# Side-chain swaps in a nanobody against a Vibrio enzyme

The target was a Vibrio enzyme that generates urea and glyoxylate.

Target sequence: MKTLELEPLTKSGFEPFGEVIETEESDFFFINSESGQRFHGLGEVSVEDDTNPLISIVRAKGVSSSIKIDLLEKHPIGSQAFFPLNGERFIVVVAEGGDEIDESTIKAFVSNGKQGVNYRQNAWHYLLFAWNKDTDFLTVDRAGEDNCIVRHLSEEFIIQL

Starting nanobody, numbered sequentially along the chain: QVQLVESGGGVVQAGGSLRLSCAASGSGVRIYSMAWYRQAPGNVRRLVAAINLGSGSTNYEDSVRGRFTISRDNAENTVSLQMNSLKPEDTAIYYCNVVASRRGSQIAFRSWGQGTQVTVSS

Folding the sequences together gives this model.
């Protein structure tokens, strides 16, 4: 069993897996006679079939003990975005790979409380969980079925919380 | 929600065989993966074998490869673990695990069985 160290969630570090949704150091333009700022195109929603993307809220119970990472999932038909609604930090675990997971690339990122993620289609990631505090996540992903592939890892990893 | 019923555990002599079974039930869910984990006393729970219910792809821990076989019974949402050439080191509580989602949702969740004891005497 190996320990995963938490890395700060950054756009450059997360780039193989998707987009980081944040306003800090993101481009914007003014709207409405400069009464607003639009931070445009922070992530792109993909849906590869004729279903629609849905806007949902996931209410997740907080986890404060260590967490074991023994599998990852991916979504072959669409992207999946999560943004915490109460300014909470959260952890994402990702790895590179195609049909099989490249376990040498597994990483754990921790958000700074002002960030969300949009997992790109086919990005390997761990199931959503909340860190410490119960957290509501604004969620954008496709409607429909048959959009989940699960692979168990050959080695188990642990995150000390 | 998914309910899991495990069976088939027991006591067997080294070199013997056992067959574990896990039946999953739940209304309005899609099950993507079923797996067996085991936990020996004083150790962490770890993967033994897994099967993807869509593709049929399987994954095995190295120490059981060639001795254990995971298979599905599609008519009953049941997976089995055939355990041959059992060794004392295989003694553990064996747990069934599923990864599932509610139909129409992309949010997966896990469910665990209660565990079934397997004891291999020398």
């Amino acid at each position: 069993m190996k320990t995963l160290e938490l890395e700060p969630l950054t756009k450059s570090g997360f780039e193989p897996f998707g987009e980081v949704i944040e306003t800090e150091e993101s481009d914007f333009f003014f709207i409405n006679s400069e009464s607003g700022q639009r931070f445009h195109g922070l992530g792109e929603v993909s849906v590869e079939d004729d279903t629609n993307p849905l806007i949902s809220i996931v209410r997740a119970k907080g986890v404060s003990s260590s967490i074991k990472i023994d599998l990852l999932e991916k979504h072959p038909i669409g992207s999946q975005a999560f943004f915490p609604l109460n300014g909470e930090r959260f952890i994402v675990v990702v790895a590179e790979g195609g049909d099989e997971i490249d376990e040498s690339t597994i990483k754990a990122f921790v958000s700074n409380g002002k960030q969300g993620v949009n997992y790109r289609q086919n990005a390997w990631h761990y199931l959503l969980f909340a860190w410490n505090k119960d957290t509501d996540f604004l969620t954008v992903d496709r409607a429909g079925e048959d959009n989940c592939i699960v692979r168990h890892l050959s080695e188990e990893f642990i995150i000390q919380l | 929600q998914v309910q899991l019923v495990e069976s088939g555990g027991g006591v067997v002599q080294a070199g013997g065989s056992l067959r574990l079974s896990c039946a999953a039930s739940g209304s309005g869910v899609r099950i993507y993966s079923m797996a067996w984990y085991r936990q020996a006393p004083g150790n962490v729970r770890r993967l033994v074998a897994a099967i993807n219910l869509g593709s049929g792809s399987t994954n095995y821990e190295d120490s059981v490869r060639g001795r254990f076989t995971i298979s599905r019974d599609n008519a009953e949402n049941t997976v089995s673990l055939q355990m041959n050439s059992l060794k004392p080191e295989d003694t553990a509580i064996y747990y069934c695990n599923v990864v599932a989602s509610r139909r129409g949702s992309q949010i997966a969740f896990r469910s665990w069985g209660q565990g079934t004891q397997v004891t291999v005497s020398s």

All structures and binding outcomes here came from computation, and none was measured.

## Design 1: N52Y and A108S

The binder's Asn52, in CDR2, only grazed target Ile149, Val150 and Arg151, while its Ala108, in CDR3, lay loosely against target Glu73, Leu127 and Cys148. With both swapped, predicted affinity rose, and this design became the running best.

Tyr52 rested against target Val150, Arg151 and His152 and hydrogen-bonded to the His152 backbone. Ser108 hydrogen-bonded to target Glu73 and touched Leu127. Each swap turned a loose contact into a closer, partly polar one, so either could have helped.

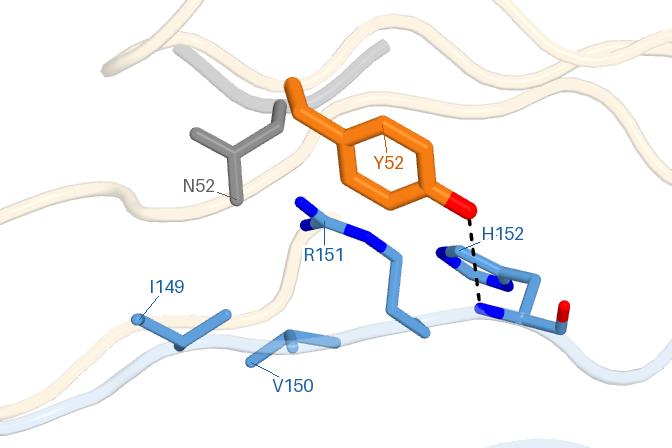
N52Y beside target Ile149, Val150, Arg151 and His152, with the old side chain gray, the new one orange and target residues blue. These views use one predicted model apiece and draw its polar contacts as dashes; the text follows the consensus of the predictions, so the two can differ.

## Design 2: S33R and R110G

Binder Ser33, in CDR1, hydrogen-bonded to target His152. Arg110, in CDR3, formed a salt bridge with target Asp70 and lay against Leu71 and Leu127. Predicted affinity fell sharply, so Design 1 remained the running best.

The binder could not be placed reliably. Glycine removed both the charge and the long stem that Arg110 had used, and arginine may have been too bulky at position 33.

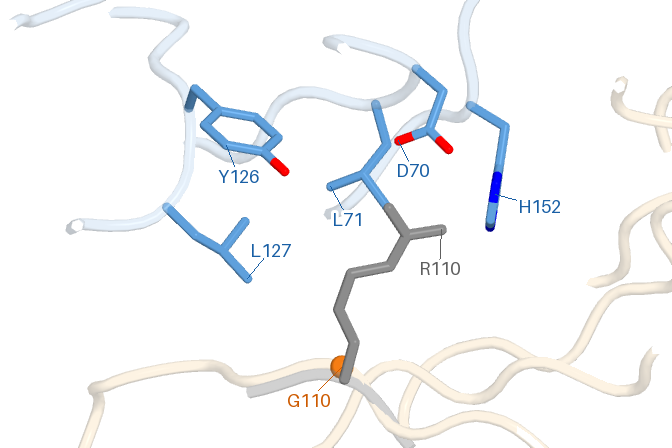
R110G laid onto the earlier pose, near target Asp70, Leu71, Tyr126, Leu127 and His152.

## Design 3: R30I and Y52M

In CDR1, binder Arg30 paired with target Asp146, while Tyr52 covered the target strand from Val150 to His152. Swapping both left predicted affinity about level, and neither swap was kept.

Ile30 touched target Glu145, and Met52 settled against Ile149 and Val150. Fresh nonpolar contact may have offset the loss of the salt bridge and of the hydrogen bonds from Tyr52 and Ser33 to target His152.

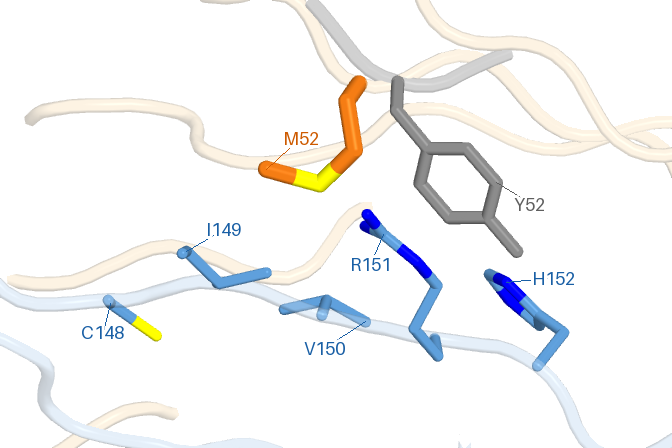
Y52M along the target stretch from Cys148 to His152.

## Design 4: Y32D and S108V

The ring of binder Tyr32, in CDR1, lay on target Cys148 and Val150, and Ser108 held its hydrogen bond to target Glu73. This pair lowered predicted affinity and was dropped.

Asp32 scarcely reached target Val150, while Val108 touched Leu127 and Cys148 but could not bond to Glu73. A short, charged side chain was probably a poor cover for a nonpolar patch, though the valine may have contributed.

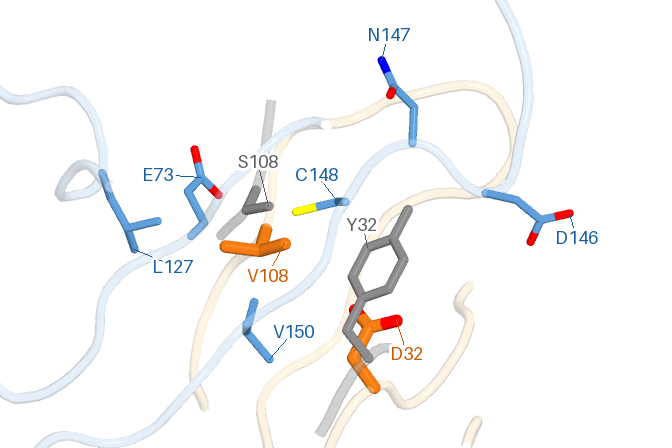
S108V and Y32D, with target Glu73, Leu127, Asp146, Asn147, Cys148 and Val150.

## Design 5: R110Q

This swap changed only binder Arg110, the partner of target Asp70, Leu71 and Leu127. Predicted affinity fell steeply, and the arginine stayed.

No dependable binding arrangement emerged. Glutamine can hydrogen-bond but is shorter and neutral, which suggested that the site needed arginine's reach and positive charge. Losing Arg110 could therefore have been enough to explain Design 2.

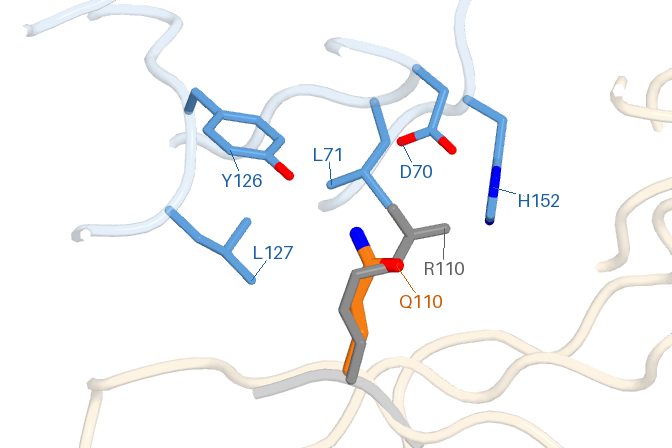
R110Q laid onto the earlier pose, near target Asp70, Leu71, Tyr126, Leu127 and His152.

## Design 6: R103K and S108G

Binder Arg103, in CDR3, made a salt bridge with target Glu145, and Ser108 touched target Glu73 and Leu127. Predicted affinity hardly moved, leaving the running best unchanged.

Neither Lys103 nor Gly108 kept a consistent hold on the target. Binder Val99 gained contact with target Leu71, and Arg110 bonded to target Tyr126. These gains may have compensated, or the lost contacts may have been worth little.

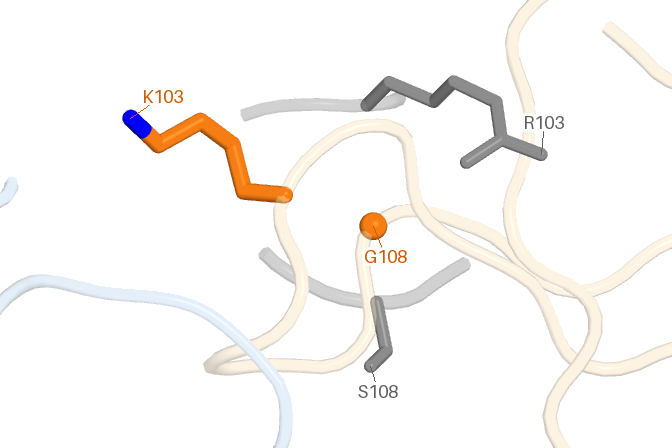
S108G and R103K, with the old binder laid onto the new pose and no target residue close enough to draw.

## Design 7: Y32F

Binder Tyr32, resting on target Cys148 and Val150, lost only its hydroxyl. Predicted affinity was essentially unchanged, and Design 1 stayed in place.

Phe32 covered the same two residues, so the ring appeared to be the useful part.

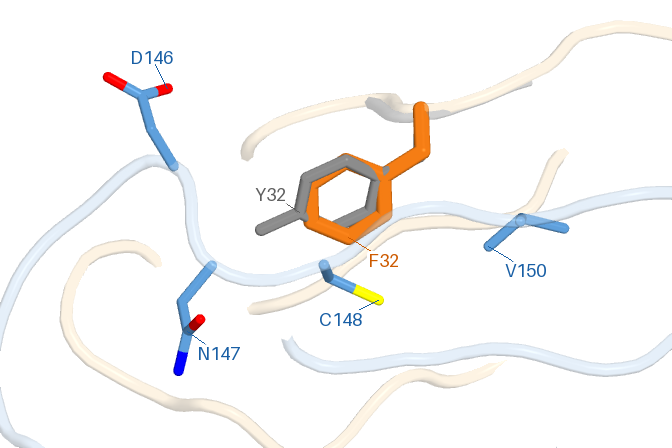
Y32F near target Asp146, Asn147, Cys148 and Val150.

## Design 8: V99Y and S108W

Two small CDR3 residues became aromatic: Val99, which touched target Val150, and Ser108, beside target Glu73 and Leu127. A large fall in predicted affinity followed, and the pair was discarded.

Tyr99 reached target Leu71, Leu127 and Val150 and bonded to Glu73, but Trp108 made only glancing contact. Elsewhere, binder Tyr37 lost its packing against target Asp70, and Gln106 lost a backbone hydrogen bond with target Gln80. Two large rings probably crowded this area, despite the tyrosine's added contacts.

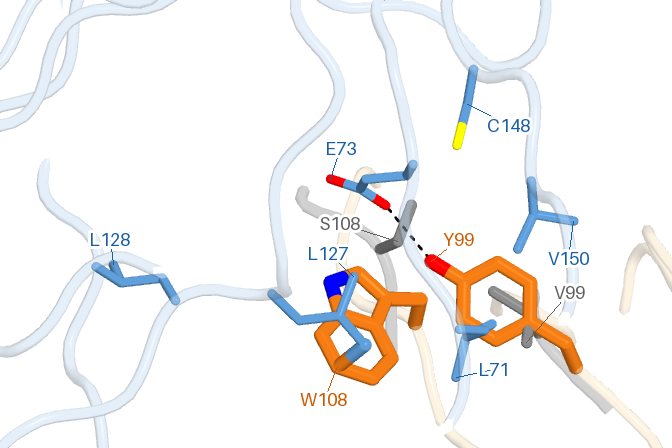
V99Y and S108W among target Leu71, Glu73, Leu127, Leu128, Cys148 and Val150.

## Design 9: S33G and R103W

Binder Ser33 bonded to target His152, and Arg103 paired with target Glu145. Predicted affinity fell far below that of the running best, which was retained.

The modelled complex was too uncertain to interpret. Glycine removed a hydrogen-bonding group, and tryptophan put a large ring beside an acidic loop, but their effects could not be separated.

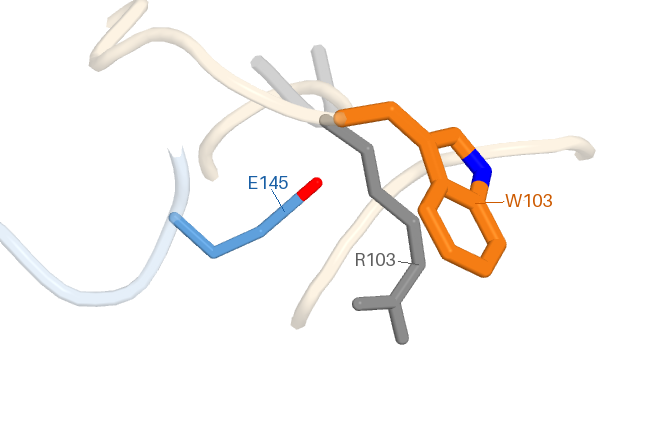
R103W laid onto the earlier pose, beside target Glu145.

## Design 10: N59I and S105R

Binder Asn59, in CDR2, just brushed target His152, and Ser105, in CDR3, did the same at target Gly144. Here predicted affinity dropped heavily, and both swaps were rejected.

The binder found no convincing placement. The slight original contacts did not explain so large a loss, although the new side chains may have been hard to accommodate.

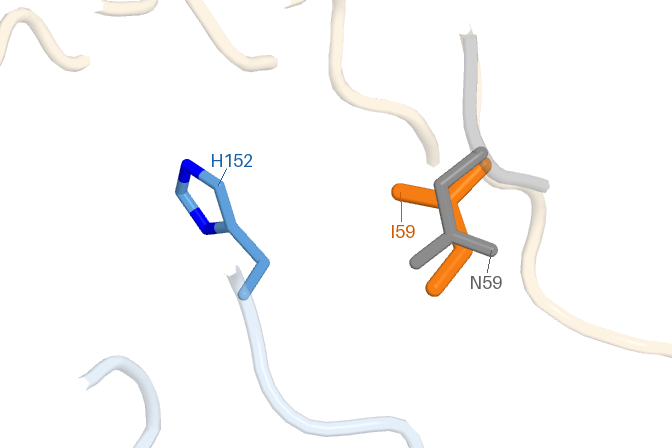
N59I beside target His152.

## Design 11: Y52F and R103G

Binder Tyr52 lay along target Val150, Arg151 and His152, bonding to the last one's backbone, while Arg103 engaged target Glu145. Predicted affinity fell, so Design 1 remained the running best.

Phe52 only skimmed target Val150 and Arg151, Gly103 hardly met Glu145, and binder Ser33 lost its bond to His152. The tyrosine hydroxyl may have held the ring in place, though this pair did not isolate it.

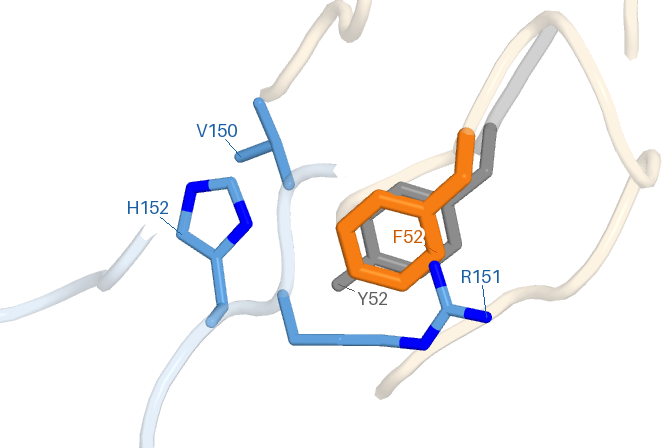
Y52F beside target Val150, Arg151 and His152.

## Design 12: Y52I and R110Q

These swaps replaced binder Tyr52, on the target's His152 strand, and Arg110, at target Asp70. The fall in predicted affinity was severe, and neither was carried forward.

No trustworthy complex was obtained. R110Q had done the same alone, so this design revealed little about isoleucine at position 52.

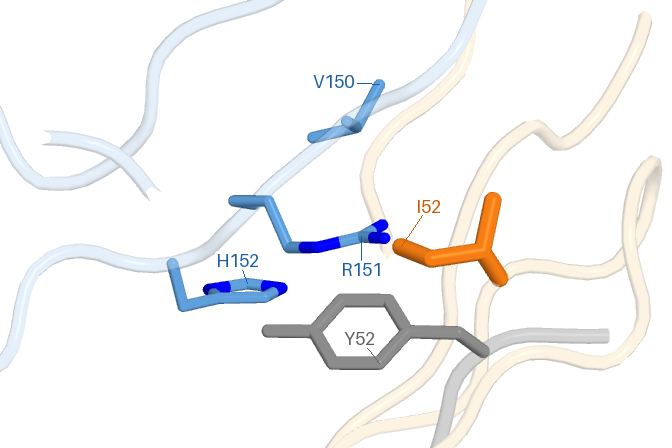
Y52I beside target Val150, Arg151 and His152.

## Design 13: Y32F and Q106H

Binder Tyr32 covered target Cys148 and Val150. Gln106, in CDR3, touched target Asp141, Arg142 and Asn147, with a hydrogen bond to Asn147 and a backbone one with Gln80. Predicted affinity rose, making this the new running best.

Phe32 kept the tyrosine's contacts. His106 retained the Gln80 bond, lay against target Asp141, Glu145 and Asn147, and bonded to the backbones of Arg142 and Gly144. Binder Arg30 also gained a salt bridge with target Glu145. Since Y32F alone had been neutral, the histidine probably supplied the gain, its compact polar ring suiting this loop.

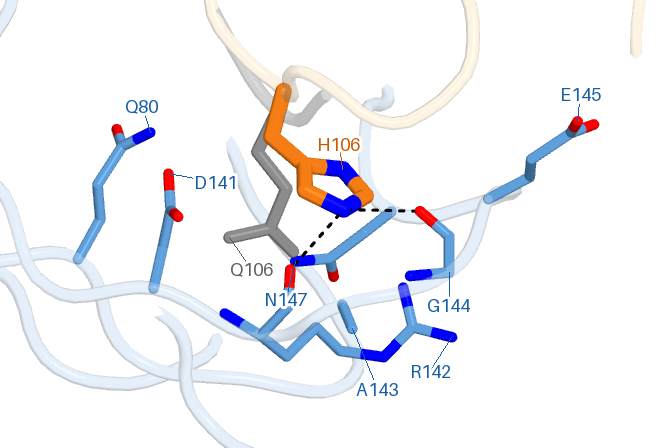
Q106H with target Gln80 and the loop residues Asp141 to Glu145 and Asn147.

## Design 14: S105K and S108E

Binder Ser105 now grazed target Asp141, while Ser108 still bonded to target Glu73 and touched Leu127. With these swaps predicted affinity plunged, and Design 13 remained the running best.

Neither new side chain made lasting contact, and binder Val99 came away from target Val150. Repulsion between Glu108 and target Glu73 was a plausible cause, though the lysine could have shared responsibility.

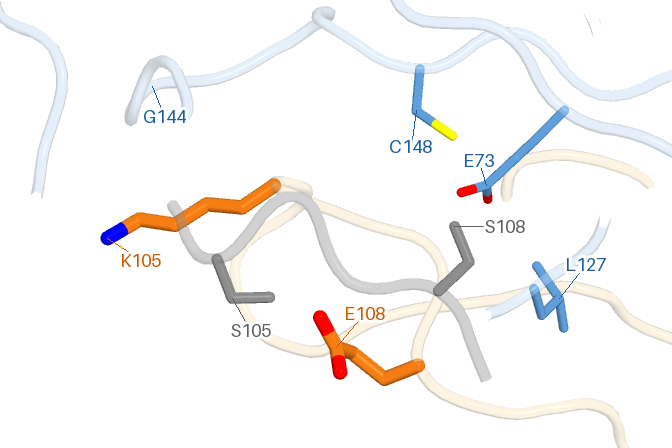
S108E and S105K, with target Glu73, Leu127, Gly144 and Cys148.

## Design 15: A35L and S105A

Binder Ala35, in CDR1, lightly touched target His152, as Ser105 did target Asp141. Predicted affinity fell by a wide margin, and the pair was set aside.

The binder's position became uncertain. Leucine may have filled the space that target His152 needed, although the loss of the serine hydroxyl could also have mattered.

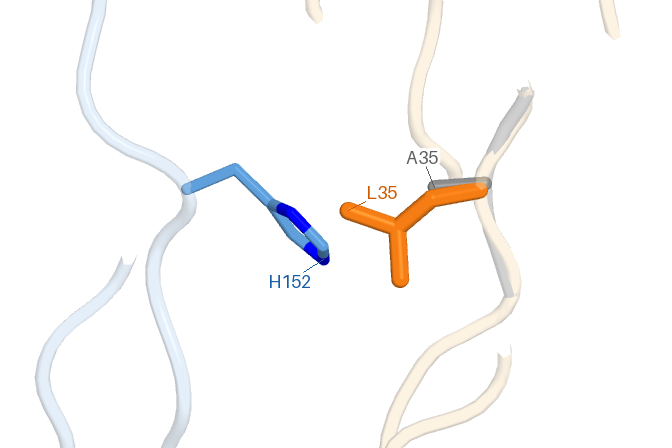
A35L laid onto the earlier pose, beside target His152.

## Design 16: F32I

Binder Phe32, on target Cys148 and Val150, was swapped for a branched side chain. Predicted affinity fell, and the phenylalanine stayed.

Ile32 touched the same residues, but binder His106 lost its bond to the target Gly144 backbone and Ile107 left target Val58. A flat ring may have supported the CDR3 arrangement in a way that nonpolar character alone did not.

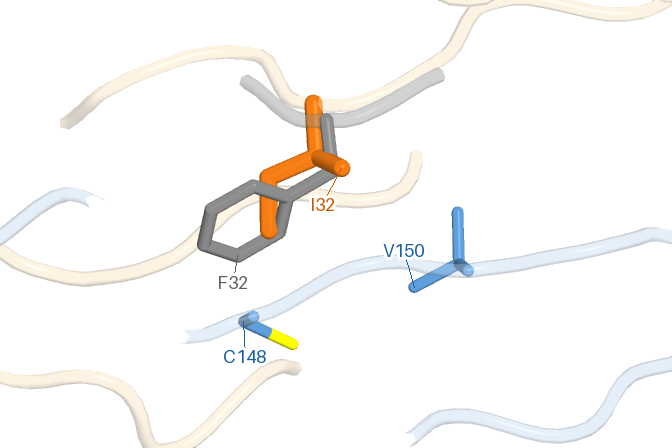
F32I against target Cys148 and Val150.

## Design 17: R103G

This swap removed the side chain of binder Arg103, which lay against target Glu145 in a salt bridge. Predicted affinity rose, and the design became the running best.

Gly103 only brushed target Gly144 and Glu145, but the binder shifted. Its Ala35 met target His152, Val99 met Leu71 and Ser105 met Ala143, while His106 lost contacts with Gln80 and Asp141. Glycine's flexibility may have let CDR3 settle differently. The result also pointed to Y52F as the liability in Design 11, although the backgrounds differed.

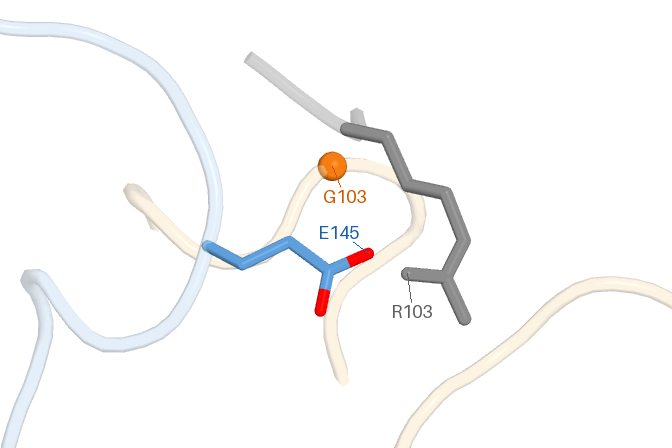
R103G beside target Glu145.

## The best design and what the target favored

Design 17 was the best overall, carrying Y32F, N52Y, R103G, Q106H and A108S. Its predicted affinity was far above the starting nanobody's, and its interface was modelled with confidence.

Final sequence: QVQLVESGGGVVQAGGSLRLSCAASGSGVRIFSMAWYRQAPGNVRRLVAAIYLGSGSTNYEDSVRGRFTISRDNAENTVSLQMNSLKPEDTAIYYCNVVASRGGSHISFRSWGQGTQVTVSS

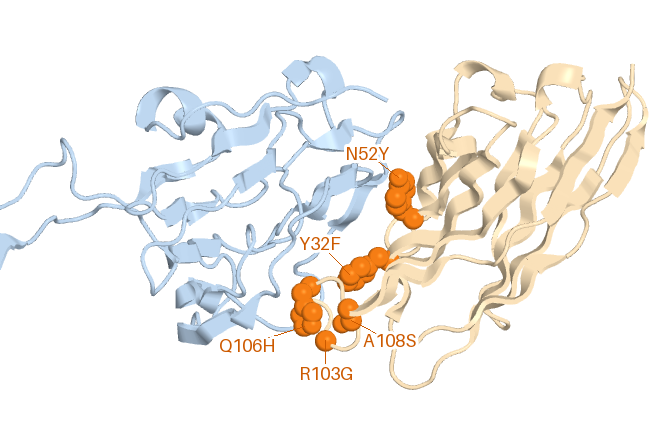
The whole final complex, with the target pale blue, the binder pale orange and side chains that differ from the start as orange spheres.

The predictions favored a close fit around the target's Cys148 to His152 stretch. An aromatic ring at binder position 32 covered Cys148 and Val150, and Tyr52 combined packing with a backbone hydrogen bond, though methionine was tolerated there in one pair. Target His152 sat among binder Ser33, Ala35, Tyr37, Leu47 and Ala50, while nonpolar Val99 and Ile107 met target Val150.

Arg110, paired with target Asp70, was the clearest requirement. At the target's acidic loop, the predictions favored glycine at binder position 103 and histidine at 106, although His106 was no longer a main contact after the shift. Binder Gly104 and Ser105 bonded to that loop backbone to backbone, and Arg30 paired with target Glu145 and Asp146.

The predictions argued against losing Arg110 or the ring at position 32. On the weaker evidence of paired swaps, they also disfavored replacing Ser33 or Ser105, enlarging Ala35 or Val99, and putting anything larger than serine at position 108.